Researcher: The target is an Orn/Lys/Arg decarboxylase C-terminal domain-containing protein from Actinomycetes: MRIAGNLRLEQIMPPREAFFAEAEQVPVDKAAGRIAAEMLTPYPPGIPAALPGERFTEDVLVYLRTGVCSGMVVPDAMDASLSSVRVVRE

The starting design is a 94-residue minibinder: SRNELLEKFAEVALEVAKELGVSDDPFRAAIERRARKIKREKDKELAKVQLRSMYFLPALLLFPEGDGDPEITESAEERLRKAFEEALAAIKAQ

Predicted starting complex, target first:
């Protein structure tokens, strides 16, 4: 099950390949357009917003950031504050 | 116990990864970090979400199934699913 609508992301790289790729943490403000190297599942609702290998969009990053500020948790995130996200190194 | 079954699931995930040719430190660290988070989580519903998210990691290795011997992947999938269901049941029972 995946988040629907305008929050759906385009898969650029196979999830396994992205998860094991050389990766780095980047500030969330600079992550749009980068390829996710982690899975991000906000609770609520507990549905993945990003899988490894998907390209981050500004809309998804804003959703996650504003969600965390409002009490949402993203338990699989390396940086739980969502100040940074993990992306495939370019 | 819940923590015991969570540790068993983490062990199965690491065994499955090794059988499928994945034994590097980042994968091990990710599995271990998530198990520690679940052990500390007092909210039952959030713990279940965290466990399902943790299950995703070894599932990446099995799904899609193009990477390995079907007999090995079927055995690994069954062991992984069984360990996951036991851990999930333990969380539900707390």
């Amino acid at each position: 099950m995946r988040i629907a609508g305008n929050l759906r992301l385009e898969q650029i790289m196979p999830p396994r390949e992205a998860f094991f790729a050389e990766a780095e943490q980047v500030p969330v403000d600079k992550a749009a357009g980068r390829i996710a190297a982690e899975m991000l599942t906000p609770y609520p609702p507990g549905i993945p917003a990003a899988l490894p290998g998907e390209r981050f969009t500004e809309d998804v990053l804003v959703y996650l950031r504003t969600g965390v500020c409002s009490g949402m948790v993203v338990p699989d995130a390396m940086d739980a504050s969502l100040s940074s996200v993990r992306v495939v190194r370019e | 116990s819940r923590n015991e079954l969570l540790e068993k699931f983490a062990e199965v995930a690491l065994e499955v990864a090794k059988e499928l040719g994945v034994s590097d430190d980042p994968f091990r660290a990710a599995i271990e970090r998530r198990a520690r988070k679940i052990k500390r989580e007092k909210d039952k519903e959030l713990a279940k979400v965290q466990l399902r998210s943790m299950y995703f990691l070894p599932a990446l290795l099995l799904f899609p199934e193009g990477d390995g011997d079907p007999e090995i992947t079927e055995s690994a999938e069954e062991r992984l699913r069984k360990a996951f269901e036991e851990a999930l049941a333990a969380i539900k029972a707390q």

Where do they meet?

Modeller: The binder's second and third helices and an adjoining loop cover the target's helical residues P15, R16, F19 and F20, along with loop residues including M39, Y43, L51, V73, P75 and D76. Every structure and binding effect here is inferred by computation, not observed.

Researcher: Binder Q50, in helix 3, rests on target P75. Does Q50R diminish binding?

Modeller: No, predicted binding is enhanced, and this mutant becomes the parent. R50 still lies against P75, while binder R34 gains a salt bridge to target D76 and binder K37 loses its hydrogen bond to P75's backbone. Arginine's longer hydrocarbon stretch may suit the proline ring.

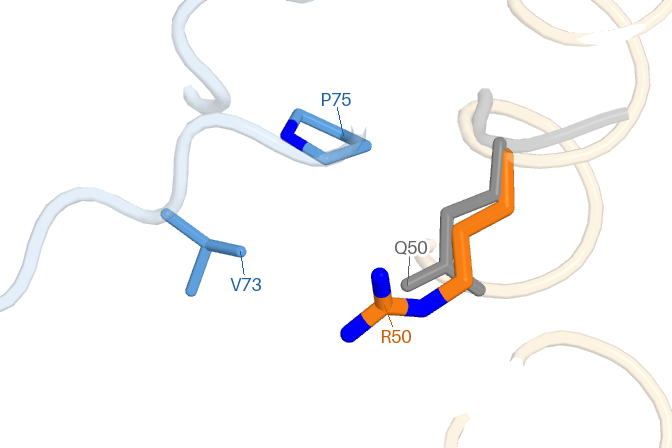
Q50R beside target V73 and P75, with the old side chain gray, the new one orange and target residues blue. Here and below, any dashes link polar atoms that lie close in one sampled model; the description keeps to bonds found in a majority of the models.

Researcher: Binder D24 has no steady contact, and V49 touches target Y43 and G46. Is binding worse or better with D24N+V49S?

Modeller: Worse, the prediction says. N24 reaches target F20 and S49 keeps only Y43. The binder shifts, and its F56 and L60 lose hydrophobic contacts, which may be the cost.

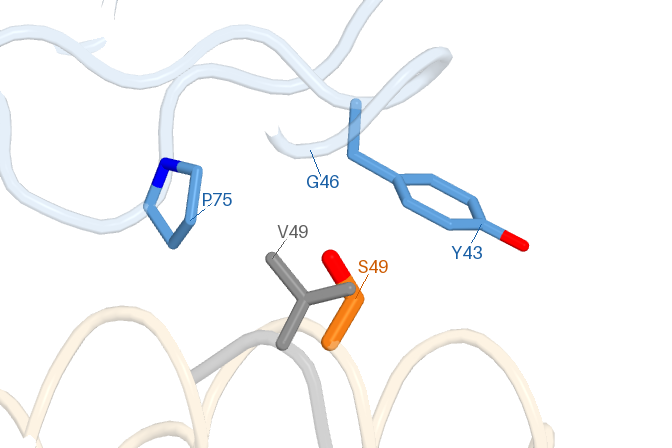
V49S with target Y43, G46 and P75.

Researcher: In binder helix 2, A30 makes no steady contact and R34 forms that salt bridge with D76. Does A30H+R34Q reduce affinity?

Modeller: No, computed affinity rises, giving a new parent. H30 meets target F19, while Q34 only grazes P75 and D76. The binder shifts, bringing its R33 against target M78. The added packing may outweigh the lost salt bridge, though neither mutation can be credited alone.

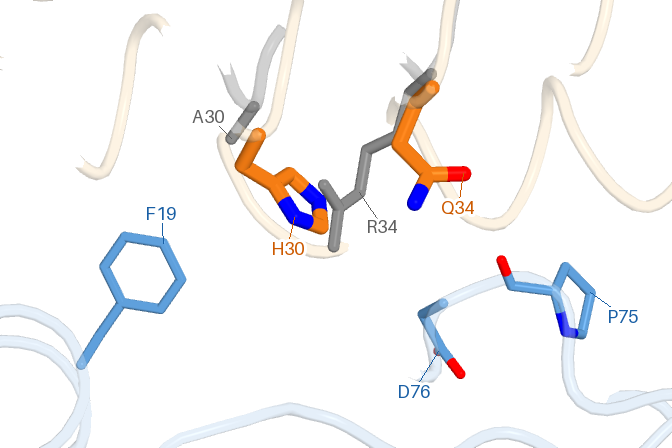
A30H+R34Q near target F19, P75 and D76.

Researcher: Binder V49 sits against target Y43, and R50 against P75. Is binding diminished by V49A+R50Q?

Modeller: Yes, greatly, in the model. Both contacts persist, and A49's backbone even hydrogen-bonds to Y43, so the contacts don't explain the drop. It does agree with the earlier preference for arginine over glutamine at 50.

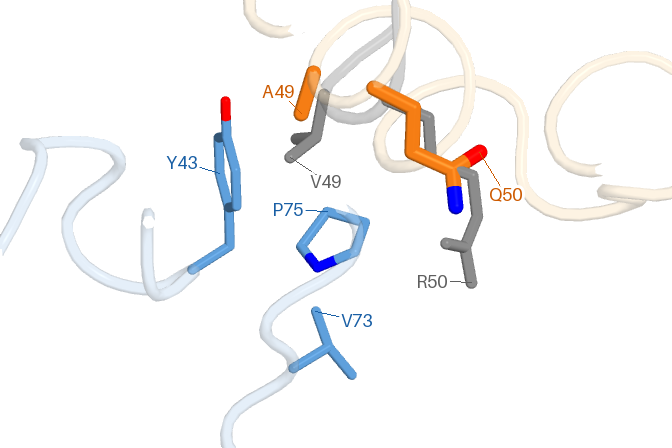
V49A+R50Q among target Y43, V73 and P75.

Researcher: Binder V22 touches target R16 and F20, V49 touches Y43, and L60 touches P15. Does V22F+V49A+L60F make binding worse or better?

Modeller: Most likely worse, by prediction. F22 and A49 keep their partners, but F60 trades P15 for target L51, and binder H30 leaves F19. The bulkier rings may disturb the fit along the target's helix.

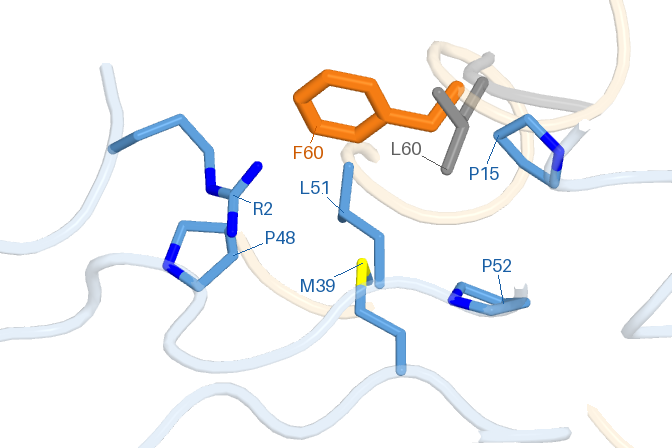
L60F with nearby target residues, including P15, M39 and L51.

Researcher: With binder V22 still on R16 and F20, and V49 on Y43, does V22L+V49S lower affinity?

Modeller: Yes, modelled affinity falls. S49 holds Y43, but L22 keeps only R16. Losing the F20 ring may matter, though contacts also change elsewhere.

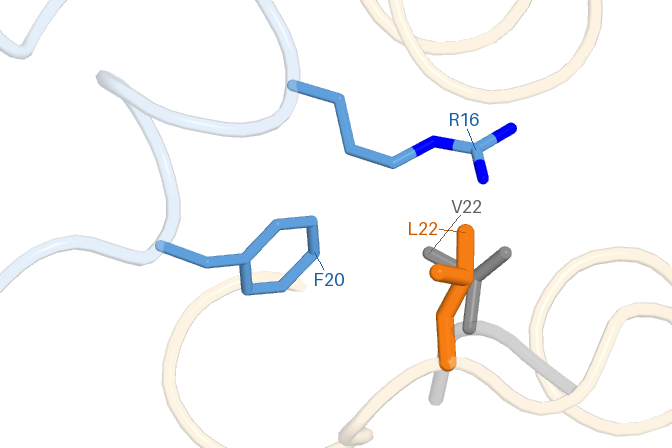
V22L next to target R16 and F20.

Researcher: In the parent, binder D24 leans on target F20. L61 covers P15 and F19, and its backbone hydrogen-bonds to R16. Does D24A+L61E diminish binding?

Modeller: Yes, predicted binding drops sharply, and the model can't place the binder reliably. A plausible cause is that glutamate would bury a charge against a nonpolar patch, though D24A may contribute.

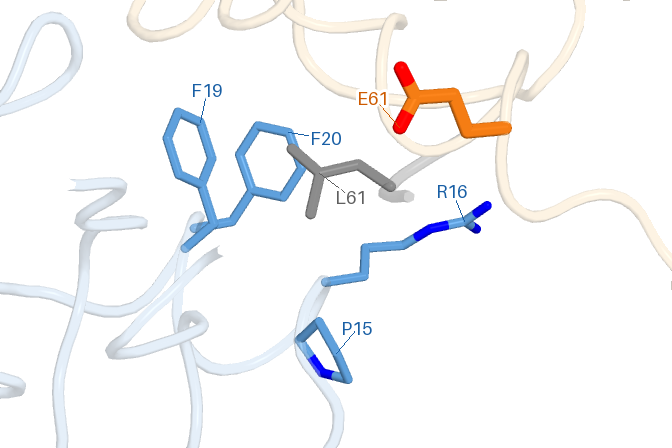
L61E, overlaid on the parent's pose, with target P15, R16, F19 and F20.

Researcher: Binder Q34 brushes target P75 and D76, while S53 touches P75 and hydrogen-bonds to D76. Is Q34H+S53A worse or better?

Modeller: Worse, according to the model. Both new residues lie against D76, but alanine has no hydroxyl to offer its carboxylate. That lost hydrogen bond is a likely cost, alongside contacts lost by binder H30, R33 and K37.

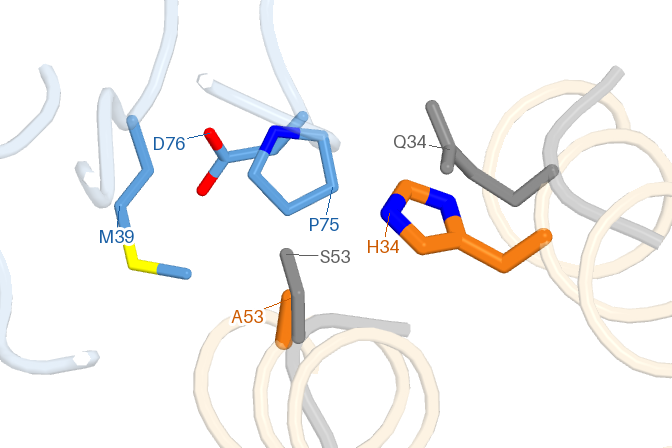
Q34H+S53A near target M39, P75 and D76.

Researcher: Binder V49 touches target Y43, L61 lies over P15 and F19, and L62 just reaches R16. Does V49F+L61Y+L62W reduce affinity?

Modeller: Yes, expected affinity falls steeply, and no dependable arrangement emerges. These aromatic side chains may be too large for the space, but I can't single one out.

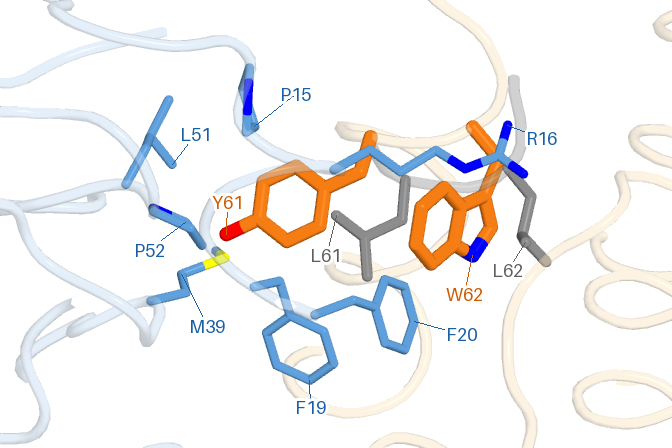
L61Y+L62W with target residues including P15, R16, F19 and F20.

Researcher: In helix 3, binder L46 contacts target V73, and L57 contacts F19 and M39. Is binding diminished with L46A+L57Q?

Modeller: Yes, severely in the prediction, and the binder's position becomes uncertain. Shortening one leucine and making the other polar probably weakens the hydrophobic face at both places.

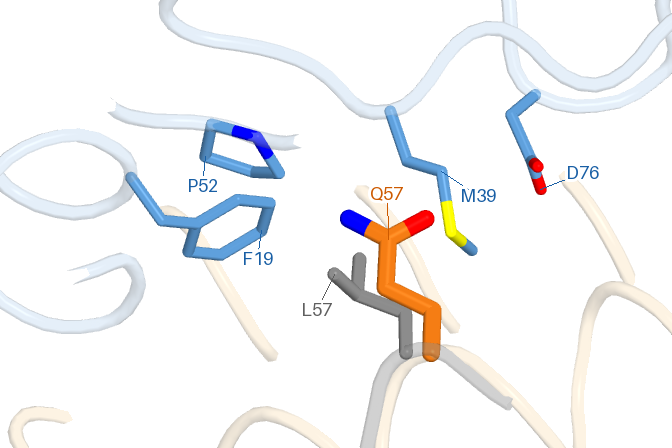
L57Q amid target F19, M39, P52 and D76.

Researcher: Binder H30 touches target F19, L60 touches P15, and L61 touches both. Is binding worse or better with H30N+L60K+L61F?

Modeller: Much worse, the computation suggests, with no trustworthy placement. Lysine brings charge to a nonpolar surface, and phenylalanine may crowd it. Every replacement of L61 so far accompanies a large loss, though always with other mutations.

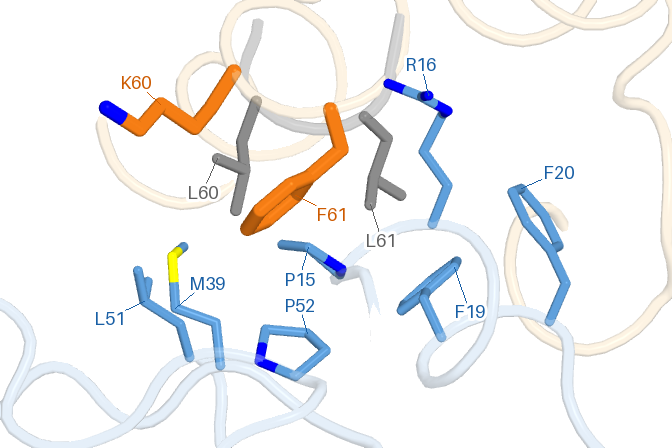
L60K+L61F with target residues including P15, F19, M39 and L51.

Researcher: Binder D24 meets target F20, F56 meets M39, and L57 meets F19 and M39. Does D24N+F56Y+L57S lower affinity?

Modeller: Yes, predicted affinity decreases greatly. N24 keeps F20, but Y56 has no steady partner and S57 only skims M39. As with glutamine, a polar residue at 57 probably leaves this oily patch poorly covered.

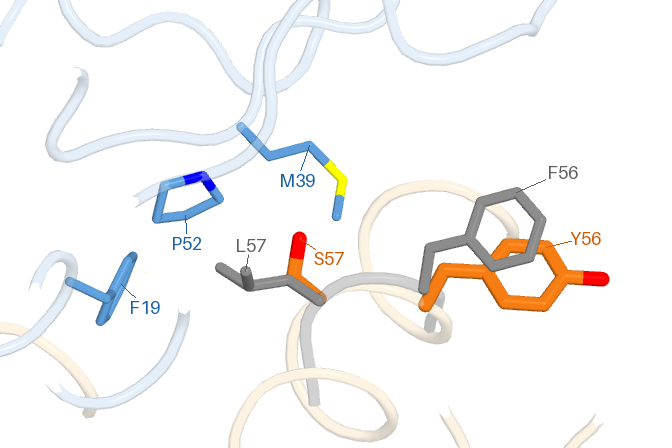
F56Y+L57S beside target F19, M39 and P52.

Researcher: Back at binder V22, on R16 and F20, and V49, on Y43, does V22L+V49M diminish binding?

Modeller: Yes, modelled binding weakens. M49 stays on Y43, and L22 again gives up F20. That is the only evident loss, but the two mutations can't be separated.

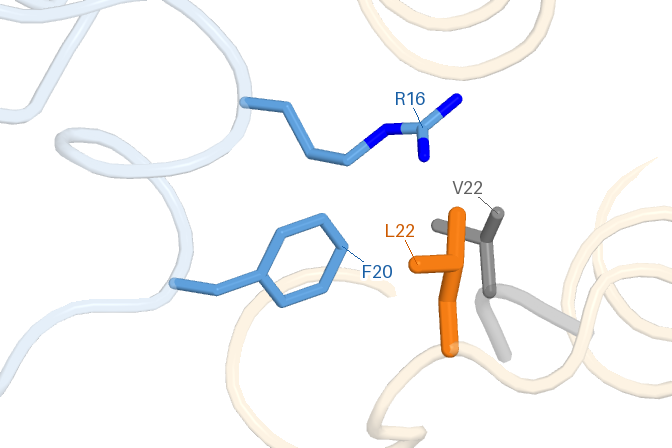
V22L alongside target R16 and F20.

Researcher: Binder R50 rests on target P75, and P64, in the loop after helix 3, hardly reaches R16. Is R50M+P64E worse or better?

Modeller: Far better, as predicted, and it becomes the parent. M50 stays on P75, so a long side chain without charge appears to serve there. E64 lies along R16, forms a salt bridge with it and hydrogen-bonds to its backbone. That pairing is an appealing explanation, but methionine may share the credit.

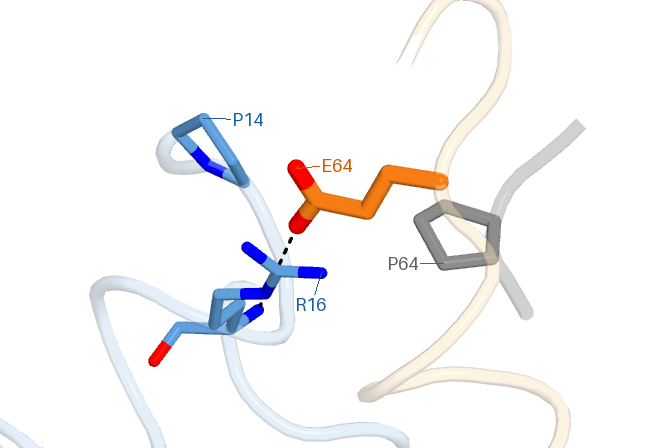
P64E near target P14 and R16.

Researcher: Binder V22 touches target R16 and F20, and P26 touches F20. Does V22L+P26L reduce affinity?

Modeller: No, computed affinity seems steady, so the parent stays. L22 loses F20 again, but L26 reaches target F19 and R86, and binder L61 picks up F20. These changes may offset one another.

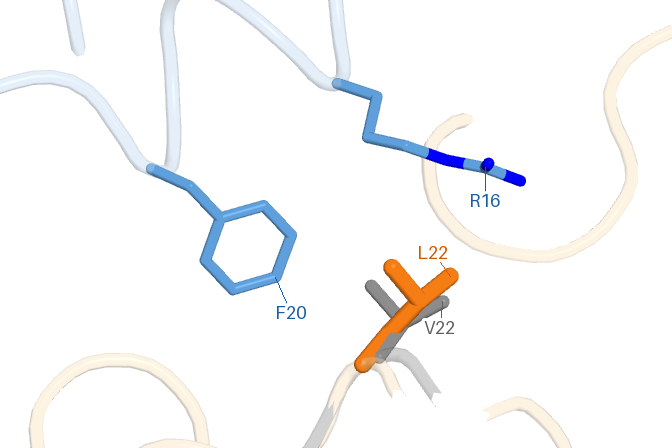
V22L with target R16 and F20.

Researcher: Binder loop residues S23 and G66 have no steady contacts, and V49 touches target Y43 and G46. Is binding diminished by S23Y+V49S+G66S?

Modeller: No, it is predicted to improve, making this the parent. Y23 grazes target F20, S49 keeps only Y43, and S66 has no steady partner. Binder H30 moves from F19 to D76, Q34 settles against D76, and L61 gains F20. The gain may be indirect: V49S also appears in two weaker mutants, so its effect is unresolved.

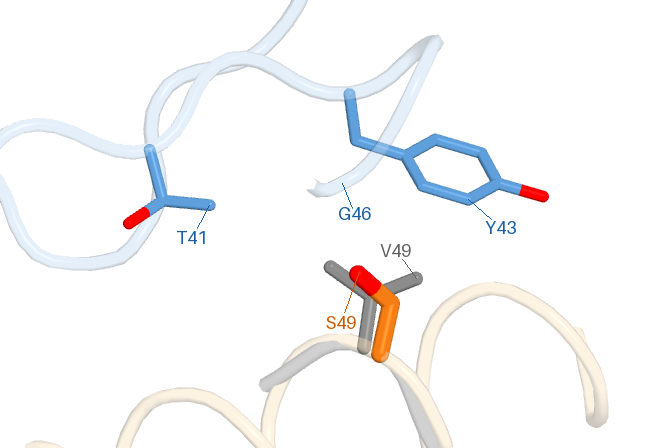
V49S among target T41, Y43 and G46.

Researcher: Binder E64 has its salt bridge to target R16, and E65 has no steady contact. Does E64D+E65D make binding worse or better?

Modeller: Neither, most likely, in the model. The shorter D64 loses the salt bridge and only brushes R16, so that particular bridge may be dispensable. The parent stays.

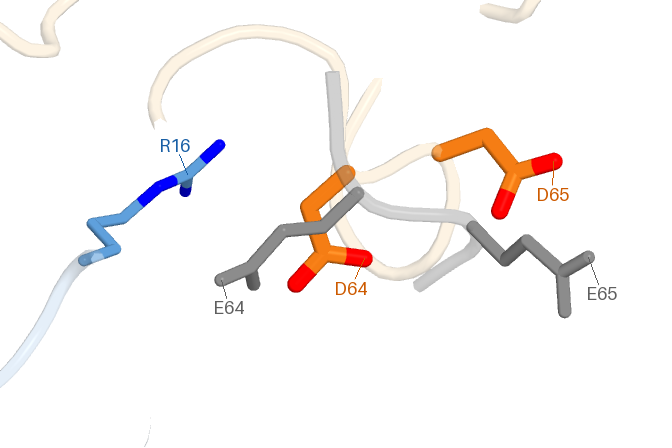
E64D+E65D near target R16.

Researcher: Which design is best overall?

Modeller: That parent, which carries S23Y+A30H+R34Q+V49S+Q50M+P64E+G66S relative to the start. Its predicted binding is far better, and its interface is modelled with confidence: SRNELLEKFAEVALEVAKELGVYDDPFRAHIERQARKIKREKDKELAKSMLRSMYFLPALLLFEESDGDPEITESAEERLRKAFEEALAAIKAQ

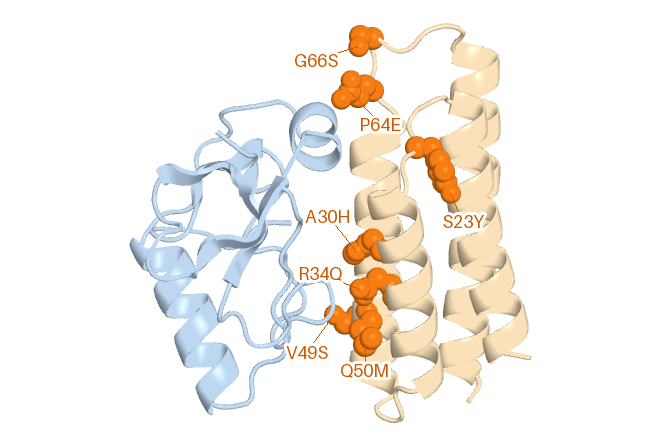
The final complex, with the target pale blue, the binder pale orange and side chains that differ from the start as orange spheres.

Researcher: What does this target want from a binder?

Modeller: The predictions chiefly favor a nonpolar face on binder helix 3. F56, L57, L60 and L61 cover the target's P15, F19, F20, M39, P48 and L51, while L46 meets Y43 and V73. Binder V22 and F27 complete the cover over F20.

Near target P75 and D76, they favor a long side chain such as methionine or arginine at binder position 50, and a hydrogen-bond donor such as S53. H30 touches D76, while Q34 and K37 hydrogen-bond to P75's backbone. Near target R16, acidic loop residues fit: binder E64 and D67 both form salt bridges with it, although aspartate at 64 does about as well. Position 49 can be as small as serine.

The predictions argue against polar or charged side chains at binder 57, 60 and 61, and against larger aromatic rings at 60 and 61. Those warnings come from combined mutations, so they are firmer for the patch as a whole than for any single position.